The surface our binder covers runs from arginine-rich loops across a strand to a neighbouring helix. It belongs to the protein component of ribonuclease P from a Rhodocyclaceae bacterium, and the binder is an antibody Fv.

Here is the target: MAENTRFRPGQRLHQASEFSAVFKNRRVLRSRLFDLHWRSSMPGQELQTSRLGLVIPKRLARRAVMRNLMKRIAREAFRHRLVMLPPMDLVLKLARKPALIPGEPGLVHPADKVFRQQLAEEIDALLLSLPGVAAHAVRADAPLKAD

And our starting design: VH: QVQLVQSGAEVKKPGASVKVSCKASGYTFYIFQMSWVRQAPGQGLEWMGVIGYGIDAKYAQKLQGRVTMTTDTSTSTAYMELRSLRSDDTAVYYCARGIEDRLDVWGQGTTVTVSS VL: DIQMTQSPSSLSASVGDRVTITCRASEDIIDFLSWYQQKPGKAPKLLIYAANYLETGVPSRFSGSGSGTDFTLTISSLQPEDFATYYCQQGSNGWTFGQGTKLEIK

Computed backbone of the complex, before any changes:
């Protein structure tokens, strides 16, 4: 499982209907910059693994380098947490204009270390706040070989 | 490891104001929301409002105009100020961390007594 | 505001009993319903959220069910430490708590 944490095509939301299904569920974790929408498996449509969709509106992040940074950070965070996540569909949406925490040094820029760290920390905290993560993580980290 | 520690008990006269603090530790403060809930003696829980970094504070309709919630990210501290106090504002005031539509970690409570 | 009505206001039960507490919303709240336990002199503790998700560290004898307007908290085998007041809370539109249910153990 650790060697299979790659972000594969089957782990992405592709179609508009898949995004819409997540949004219609009305379940959302909100943070400073992002909204993380989520949906569990439906009866008769059991998911085998979690899937991630990304919405980074141009009106909030005009430069492609910024949008690509956010996508890269989100995919990396999702990939690292995949084994801890119960199967669900996720949409991470940039909901507010990128900003640093007031009083923090740095620039709102893709190359700025402080900015990148704040993005990564925020997205990771959202993923860890998803329902069932603690219970699922315990089972994923349990001594499977001893069972 | 996540903890919310509130300021101590307060005794106030009608018409005064009170400001209760809630210091957070064990998590990244600026990422999550903070709600305030109060409980009058022998009564149930009453939601007062919520504030989050980058999100405008929202207050219960009953308290609109009398309450202000703020945060200080540098000290990981949330504040709730209730003005024009009345005797029926006597209660234990709790801060609680909000995740989505639930309150998963609560402070120990701050007793505010309003008496003439 | 959405009103939340709990039943009963209080009840007594013996260790080992199966206990149910109900909560009714004045309008459809889908599954935006949480349950809290509060012991005398203590802050509330989250038990159940999203109607039926068990919070980390909460014993499995607690369970939640329901959707729409009618919700139930069940304790499958009552233990002495379950003496407390229980509150439901909706988070669909504005947040409101039920009036509470006091559980007394004989």
């Amino acid at each position: 499982m650790a060697e299979n944490t790659r972000f594969r095509p089957g782990q992405r939301l592709h179609q508009a209907s898949e995004f819409s299904a997540v949004f219609k569920n009305r379940r959302v974790l909100r943070s400073r910059l992002f909204d993380l929408h989520w949906r569990s498996s439906m009866p008769g449509q059991e998911l085998q693994t979690s899937r991630l969709g990304l919405v980074i509106p141009k009106r909030l992040a005009r430069r492609a380098v910024m949008r690509n940074l956010m996508k890269r950070i989100a995919r990396e965070a999702f990939r690292h947490r995949l084994v801890m996540l119960p199967p669900m569909d996720l949409v991470l949406k940039l909901a507010r204009k990128p900003a640093l925490i007031p009083g923090e040094p740095g620039l709102v820029h893709p190359a700025d270390k402080v900015f990148r760290q704040q993005l990564a920390e925020e997205i990771d905290a959202l993923l860890l706040s998803l329902p069932g993560v603690a219970a699922h993580a315990v089972r994923a980290d349990a001594p499977l070989k001893a069972d | 490891q996540v903890q919310l520690v509130q300021s101590g008990a307060e005794v106030k006269k009608p018409g005064a104001s009170v400001k209760v603090s809630c210091k957070a530790s064990g998590y990244t403060f600026y990422i999550f929301q903070m709600s305030w809930v109060r409980q009058a003696p022998g009564q149930g829980l009453e939601w007062m409002g919520v504030i989050g970094y980058g999100i405008d504070a929202k207050y219960a309709q009953k308290l609109q105009g009398r309450v202000t919630m703020t945060t200080d990210t540098s000290t990981s501290t949330a504040y709730m100020e209730l003005r024009s106090l009345r005797s029926d504002d006597t209660a234990v005031y709790y801060c609680a961390r909000g995740i989505e539509d639930r309150l998963d970690v609560w402070g120990q409570g701050t007793t505010v007594t309003v008496s003439s | 505001d959405i009103q939340m009505t709990q039943s009963p206001s209080s009840l007594s039960a013996s260790v080992g009993d199966r206990v149910t507490i109900t909560c009714r919303a004045s309008e459809d709240i889908i599954d935006f319903l949480s349950w809290y336990q509060q012991k005398p002199g203590k802050a509330p503790k989250l038990l159940i959220y999203a109607a039926n998700y068990l919070e980390t560290g909460v014993p499995s004898r607690f369970s939640g069910s329901g959707s729409g307007t009618d919700f139930t908290l069940t304790i499958s085998s009552l233990q002495p430490e379950d003496f407390a007041t229980y509150y439901c809370q909706q988070g669909s539109n504005g947040w409101t708590f039920g009036q509470g249910t006091k559980l007394e153990i004989k």

Every structure and binding outcome here is computed rather than measured. Numbering is sequential along each chain. Binder residues are marked heavy or light, and unmarked residues are the target's. The parent is the best design so far.

We begin with heavy Arg102His + light Asp31Gln + light Ala50Asp. The arginine hydrogen-bonds to the Ser129 backbone, the aspartate forms a salt bridge with Arg27, and the alanine grazes Arg27. Carrying these substitutions, the binder is predicted to bind far worse than the parent. No reliable pose emerges, so blaming the lost salt bridge is only a guess.

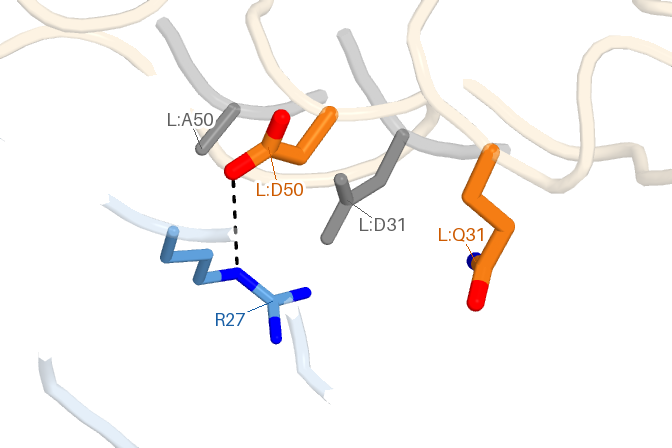
Light Ala50Asp + light Asp31Gln beside Arg27, with old side chains gray, new ones orange and target residues blue. Here and below, any dashes link polar atoms that lie close in one sampled model; the description keeps to bonds found in a majority of the models.

Next comes heavy Gly54Lys + light Tyr53Asp + light Ser92Gln. The tyrosine hydrogen-bonds to Ser40 and rests on Pro131, while the glycine skims Arg96 and the serine Arg26. With these changes, the binder is expected to attach far less firmly. It cannot be placed with confidence, though losing the ring against Pro131 may contribute.

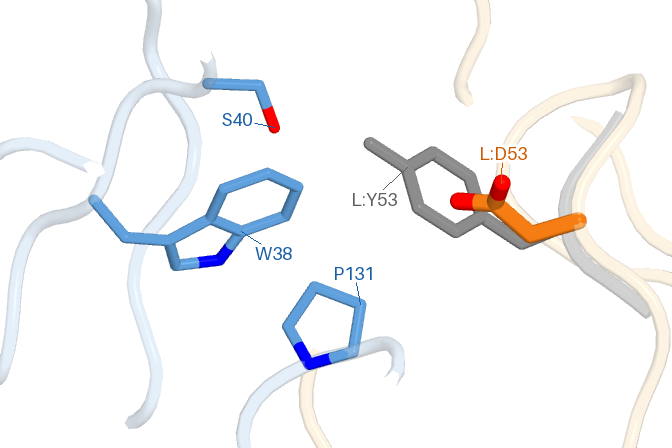
Light Tyr53Asp, laid onto the parent's pose, with Trp38, Ser40 and Pro131.

Now take heavy Thr28Arg, where the threonine touches and hydrogen-bonds to Glu121. The short version: better predicted binding. The arginine forms a salt bridge with Glu121, so a long, positive side chain probably suits this acidic spot on the helix. This variant becomes the parent.

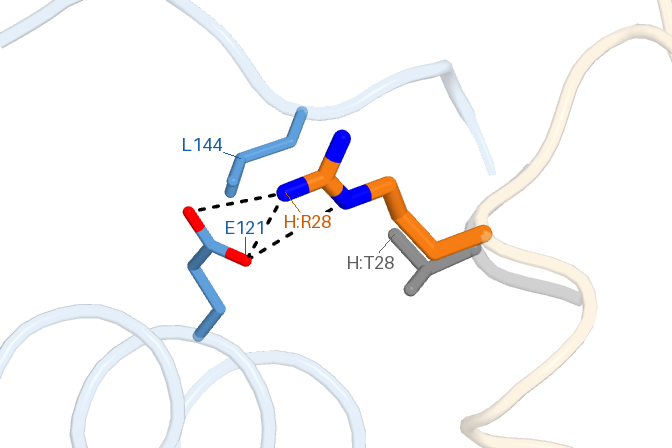
Heavy Thr28Arg with Glu121 and Leu144.

Heavy Asp56Pro replaces a residue with no lasting target contact. This variant is modelled as binding about as tightly as the parent, which we keep. Heavy Tyr30 gains contact with Arg32, but the proline stays clear of the target, which may be why it matters little.

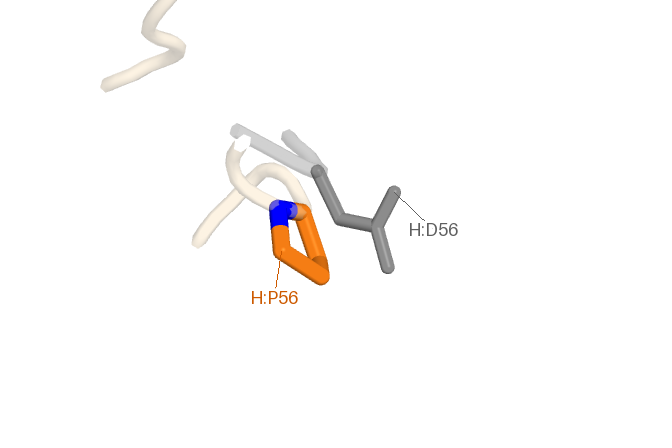
Heavy Asp56Pro, with no target residue near enough to draw.

In heavy Ile55Arg + light Ser92Ala + light Asn93Lys, only the isoleucine reaches the target beforehand, brushing Ser31 and Arg96. Carrying these, the binder is predicted to bind like the parent, which stays. The new arginine pairs with Asp35 and hydrogen-bonds to the Ser31 backbone, and the alanine's backbone bonds to Arg26. Repulsion between that arginine and nearby Arg30 and Arg96 may cancel the gains.

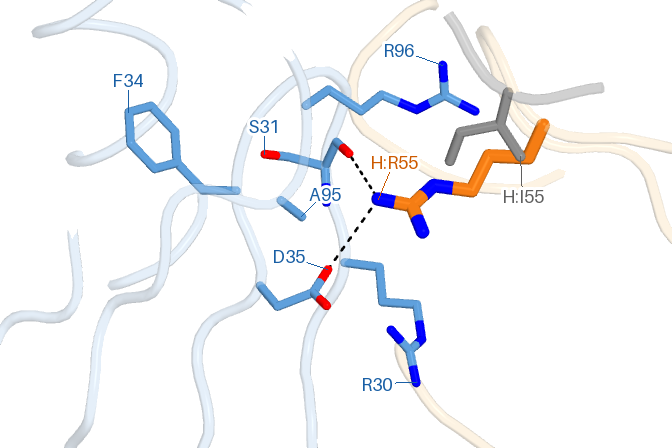
Heavy Ile55Arg among Arg30, Ser31, Asp35 and Arg96.

Consider heavy Arg28Thr + heavy Tyr53Glu + heavy Glu100Asp. The arginine pairs with Glu121, and the tyrosine lies against Arg32, Ile101 and Pro102. The glutamate bridges to Arg27, touches Leu29, and hydrogen-bonds to Trp38 and the Val28 backbone. We expect this binder to attach far less firmly. There is no trustworthy pose to read, although undoing the helpful arginine probably plays a part.

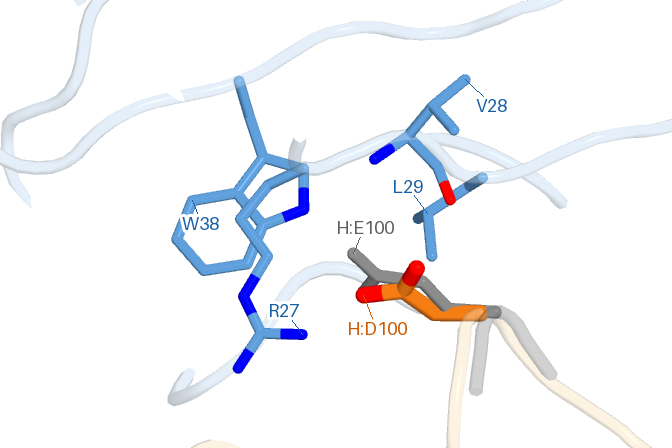
Heavy Glu100Asp with Arg27, Val28, Leu29 and Trp38.

Our next trial is heavy Tyr53Gln + heavy Ile55Arg + light Tyr49Ile. The heavy tyrosine leans on Arg32, Ile101 and Pro102, the isoleucine skims Ser31 and Arg96, and the light tyrosine meets Pro131. In short, predicted binding improves, and this becomes the parent. The glutamine hydrogen-bonds to the Arg30 backbone and lies along Ser31 and Arg32. Light Ile49 still meets Pro131, while heavy Arg55 sits near the like-charged Arg96. The new hydrogen bond may help, but no substitution is isolated.

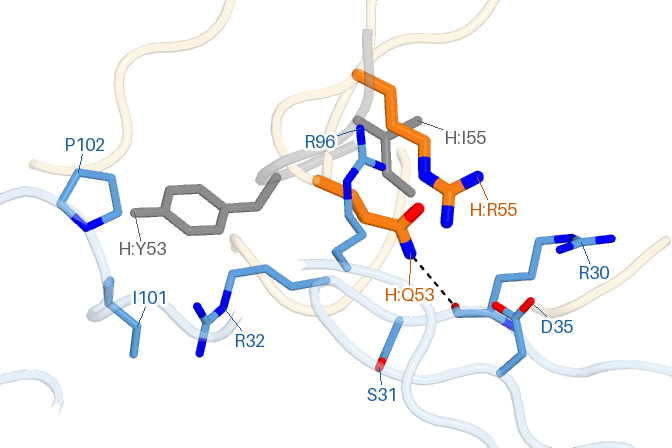
Heavy Tyr53Gln + heavy Ile55Arg with Arg30, Ser31, Arg32 and Arg96.

Then comes heavy Asp101Asn + light Asp31His + light Ala50Ile. Both aspartates form salt bridges with Arg27, and the alanine grazes Arg27 and Trp38. This variant is computed to bind far less tightly than the parent. The isoleucine reaches Pro131, but neither the asparagine nor the histidine holds the target, suggesting that Arg27 needs its acidic partners.

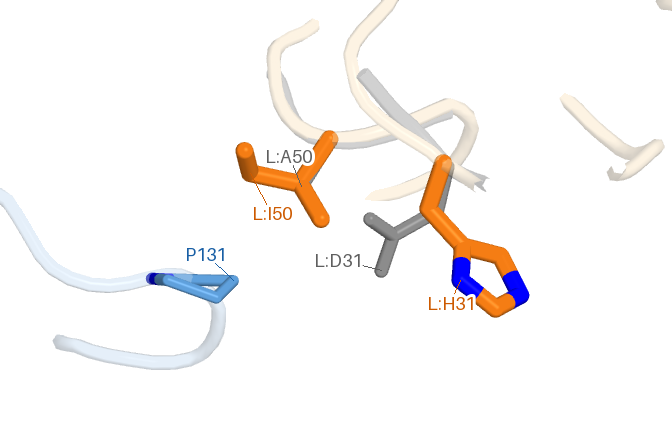
Light Ala50Ile + light Asp31His with Pro131, the old binder laid onto the new pose.

In heavy Tyr30Glu + light Phe32Tyr + light Ala50Ser, the old tyrosine rests on Arg32 and Ile101, the phenylalanine covers Arg26 and Arg27, and the alanine skims Arg27 and Trp38. Carrying these, the binder is predicted to bind far worse than the parent. The glutamate only grazes Arg32, the serine brushes Trp38 and Pro131, and light Tyr32 hydrogen-bonds to the Arg26 backbone. Lost aromatic packing plausibly outweighs that bond.

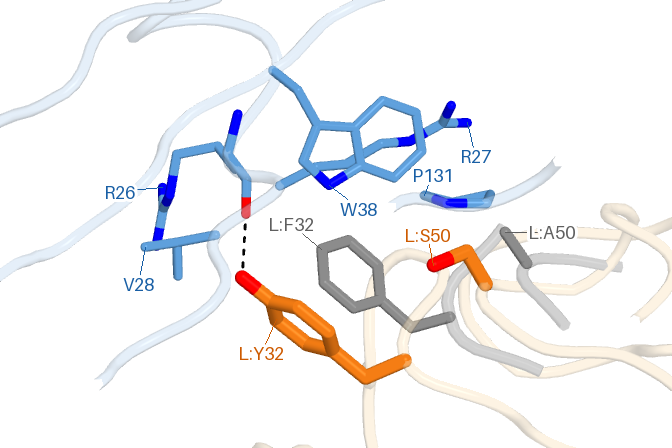
Light Phe32Tyr + light Ala50Ser with Arg26, Arg27, Trp38 and Pro131.

Now for heavy Arg28Thr + heavy Gln53Glu + light Phe32Ala. In this parent the arginine pairs with both Glu104 and Glu121, the glutamine bonds to the Arg30 backbone, and the phenylalanine covers Arg26 and Arg27. The binder is expected to attach far less firmly. Without a dependable pose, we cannot divide the cost among the substitutions.

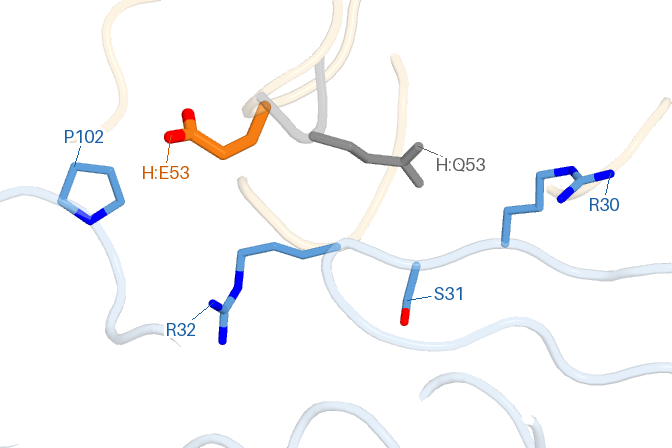
Heavy Gln53Glu with Arg30, Ser31, Arg32 and Pro102.

Take heavy Arg28Phe + heavy Phe32Leu + heavy Ile99Thr + light Tyr53Arg. The arginine holds Glu104 and Glu121, the phenylalanine touches Ala125, the isoleucine Ser129, and the tyrosine Ser40 and Pro131. The short version: far worse predicted binding. Heavy Phe28 takes over Ala125, the leucine loses touch, and the other replacements make only glancing contacts. Heavy Gln53 also loses its bond to Arg30, so the damage seems to extend beyond the missing salt bridges.

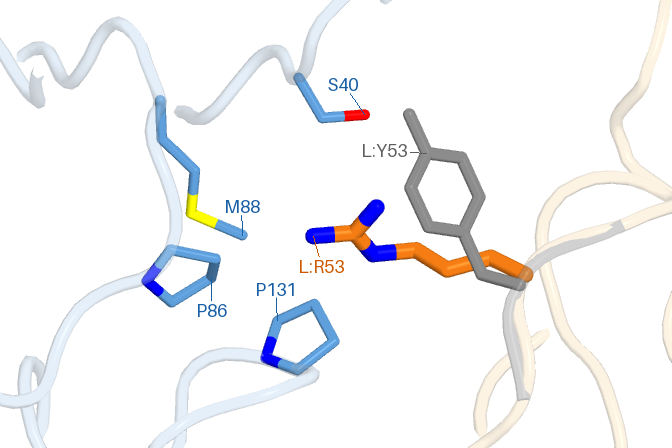
Light Tyr53Arg with Ser40, Pro86, Met88 and Pro131, the old binder laid onto the new pose.

In heavy Gly54Asp + heavy Ala57Pro + heavy Gly98Leu + light Ile30Gly, the first glycine skims Arg96, the isoleucine skims Arg26, and the others make no lasting contact. This variant is modelled as binding more tightly than the parent, and replaces it. The aspartate only grazes Arg96, and the other new residues stay off the target. Light Tyr53 gains Met88 while heavy Ile99 loses Ser129. These contacts do not explain the improvement.

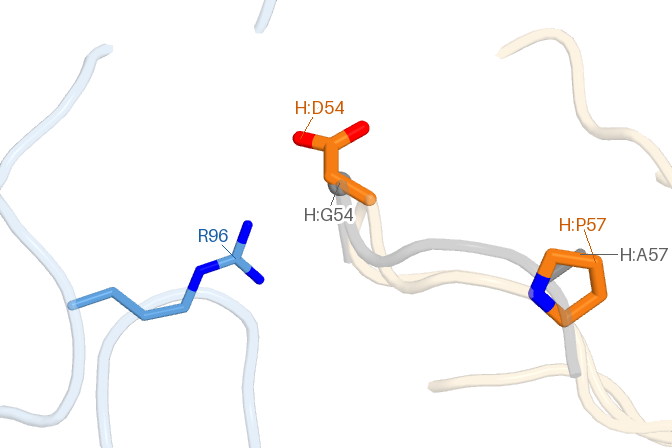
Heavy Gly54Asp + heavy Ala57Pro with Arg96.

Next is heavy Gln53Tyr + heavy Arg55Asp + heavy Glu100Asp. The glutamine engages Arg30, Ser31 and Arg96, the arginine sits near Arg96, and the glutamate spans Arg27, Val28, Leu29 and Trp38. Carrying these, the binder is predicted to bind far worse than the parent. The tyrosine lies against Ser31, Arg32 and Arg96 without the glutamine's hydrogen bonds, and heavy Asp55 finds no partner. Heavy Asp100 keeps the Arg27 salt bridge but loses the hydrogen bonds to Val28 and Trp38, probably because it is a carbon shorter.

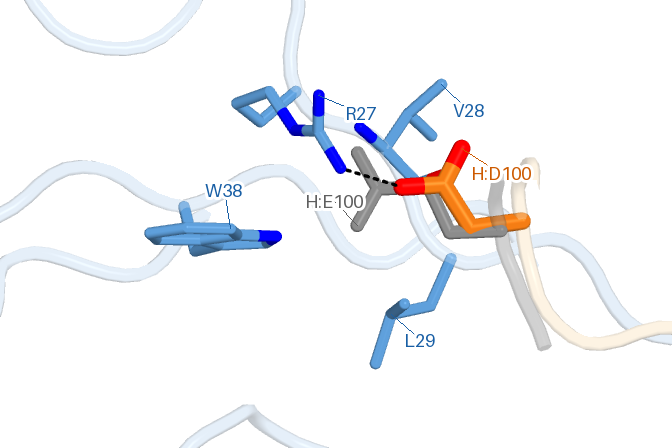
Heavy Glu100Asp beside Arg27, Val28, Leu29 and Trp38.

Consider heavy Tyr30Thr + light Tyr53Glu + light Thr56Ile + light Ser92Arg. The heavy tyrosine touches Arg32 and Ile101, and the light one Ser40, Met88 and Pro131. The threonine meets Ala134, and the serine grazes Arg26. This binder is expected to attach less firmly. Heavy Thr30 keeps only Ile101, the glutamate scarcely reaches Pro131, and the isoleucine retains Ala134. Losing both rings may hurt, as may the new arginine's charge beside Arg26.

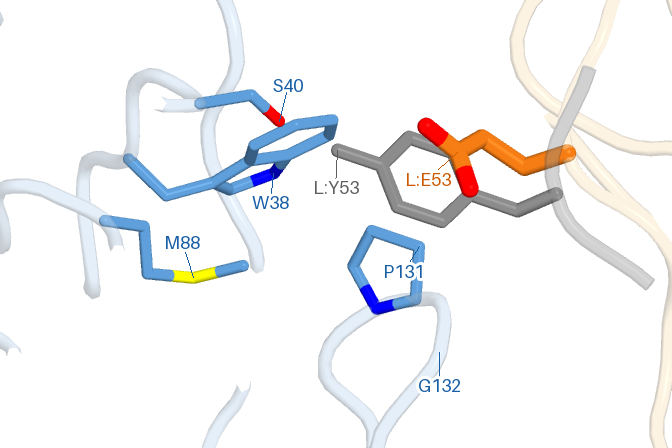
Light Tyr53Glu with Trp38, Ser40, Met88 and Pro131.

Our best design therefore carries heavy Thr28Arg + Tyr53Gln + Gly54Asp + Ile55Arg + Ala57Pro + Gly98Leu, together with light Ile30Gly + Tyr49Ile. It is predicted to bind far better than the start, with a confidently modelled interface.

Here is its sequence: VH: QVQLVQSGAEVKKPGASVKVSCKASGYRFYIFQMSWVRQAPGQGLEWMGVIGQDRDPKYAQKLQGRVTMTTDTSTSTAYMELRSLRSDDTAVYYCARLIEDRLDVWGQGTTVTVSS VL: DIQMTQSPSSLSASVGDRVTITCRASEDIGDFLSWYQQKPGKAPKLLIIAANYLETGVPSRFSGSGSGTDFTLTISSLQPEDFATYYCQQGSNGWTFGQGTKLEIK

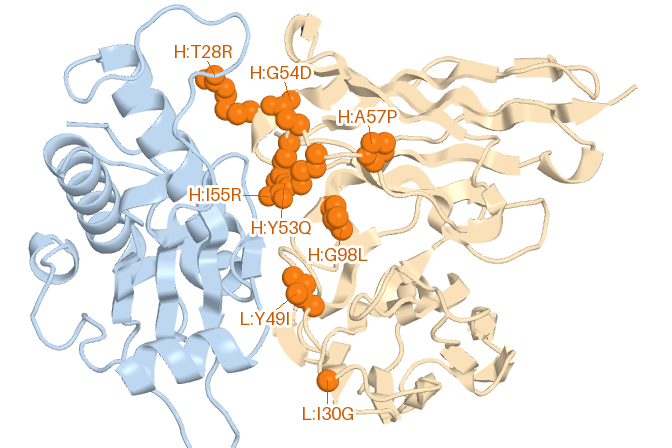
The whole final complex, target pale blue and binder pale orange, with side chains that differ from the start as orange spheres.

So what does this target want? The predictions favor acids around Arg27: heavy Asp101, light Asp31 and heavy Glu100, which is long enough to bond to Val28 and Trp38 too. They favor a positive heavy Arg28 facing Glu104 and Glu121, the only gain traced to a single substitution, and a neutral, polar heavy Gln53 at the Arg30 backbone. They also favor rings at heavy Tyr30 against Arg32 and Ile101, heavy Phe32 against Ala125, light Phe32 over Arg26 and Arg27, and light Tyr53 against Pro131. Though the evidence comes from combined substitutions, it argues against neutralizing or shortening those acids, giving up those rings' contacts, or putting an acid at position 53 of either chain.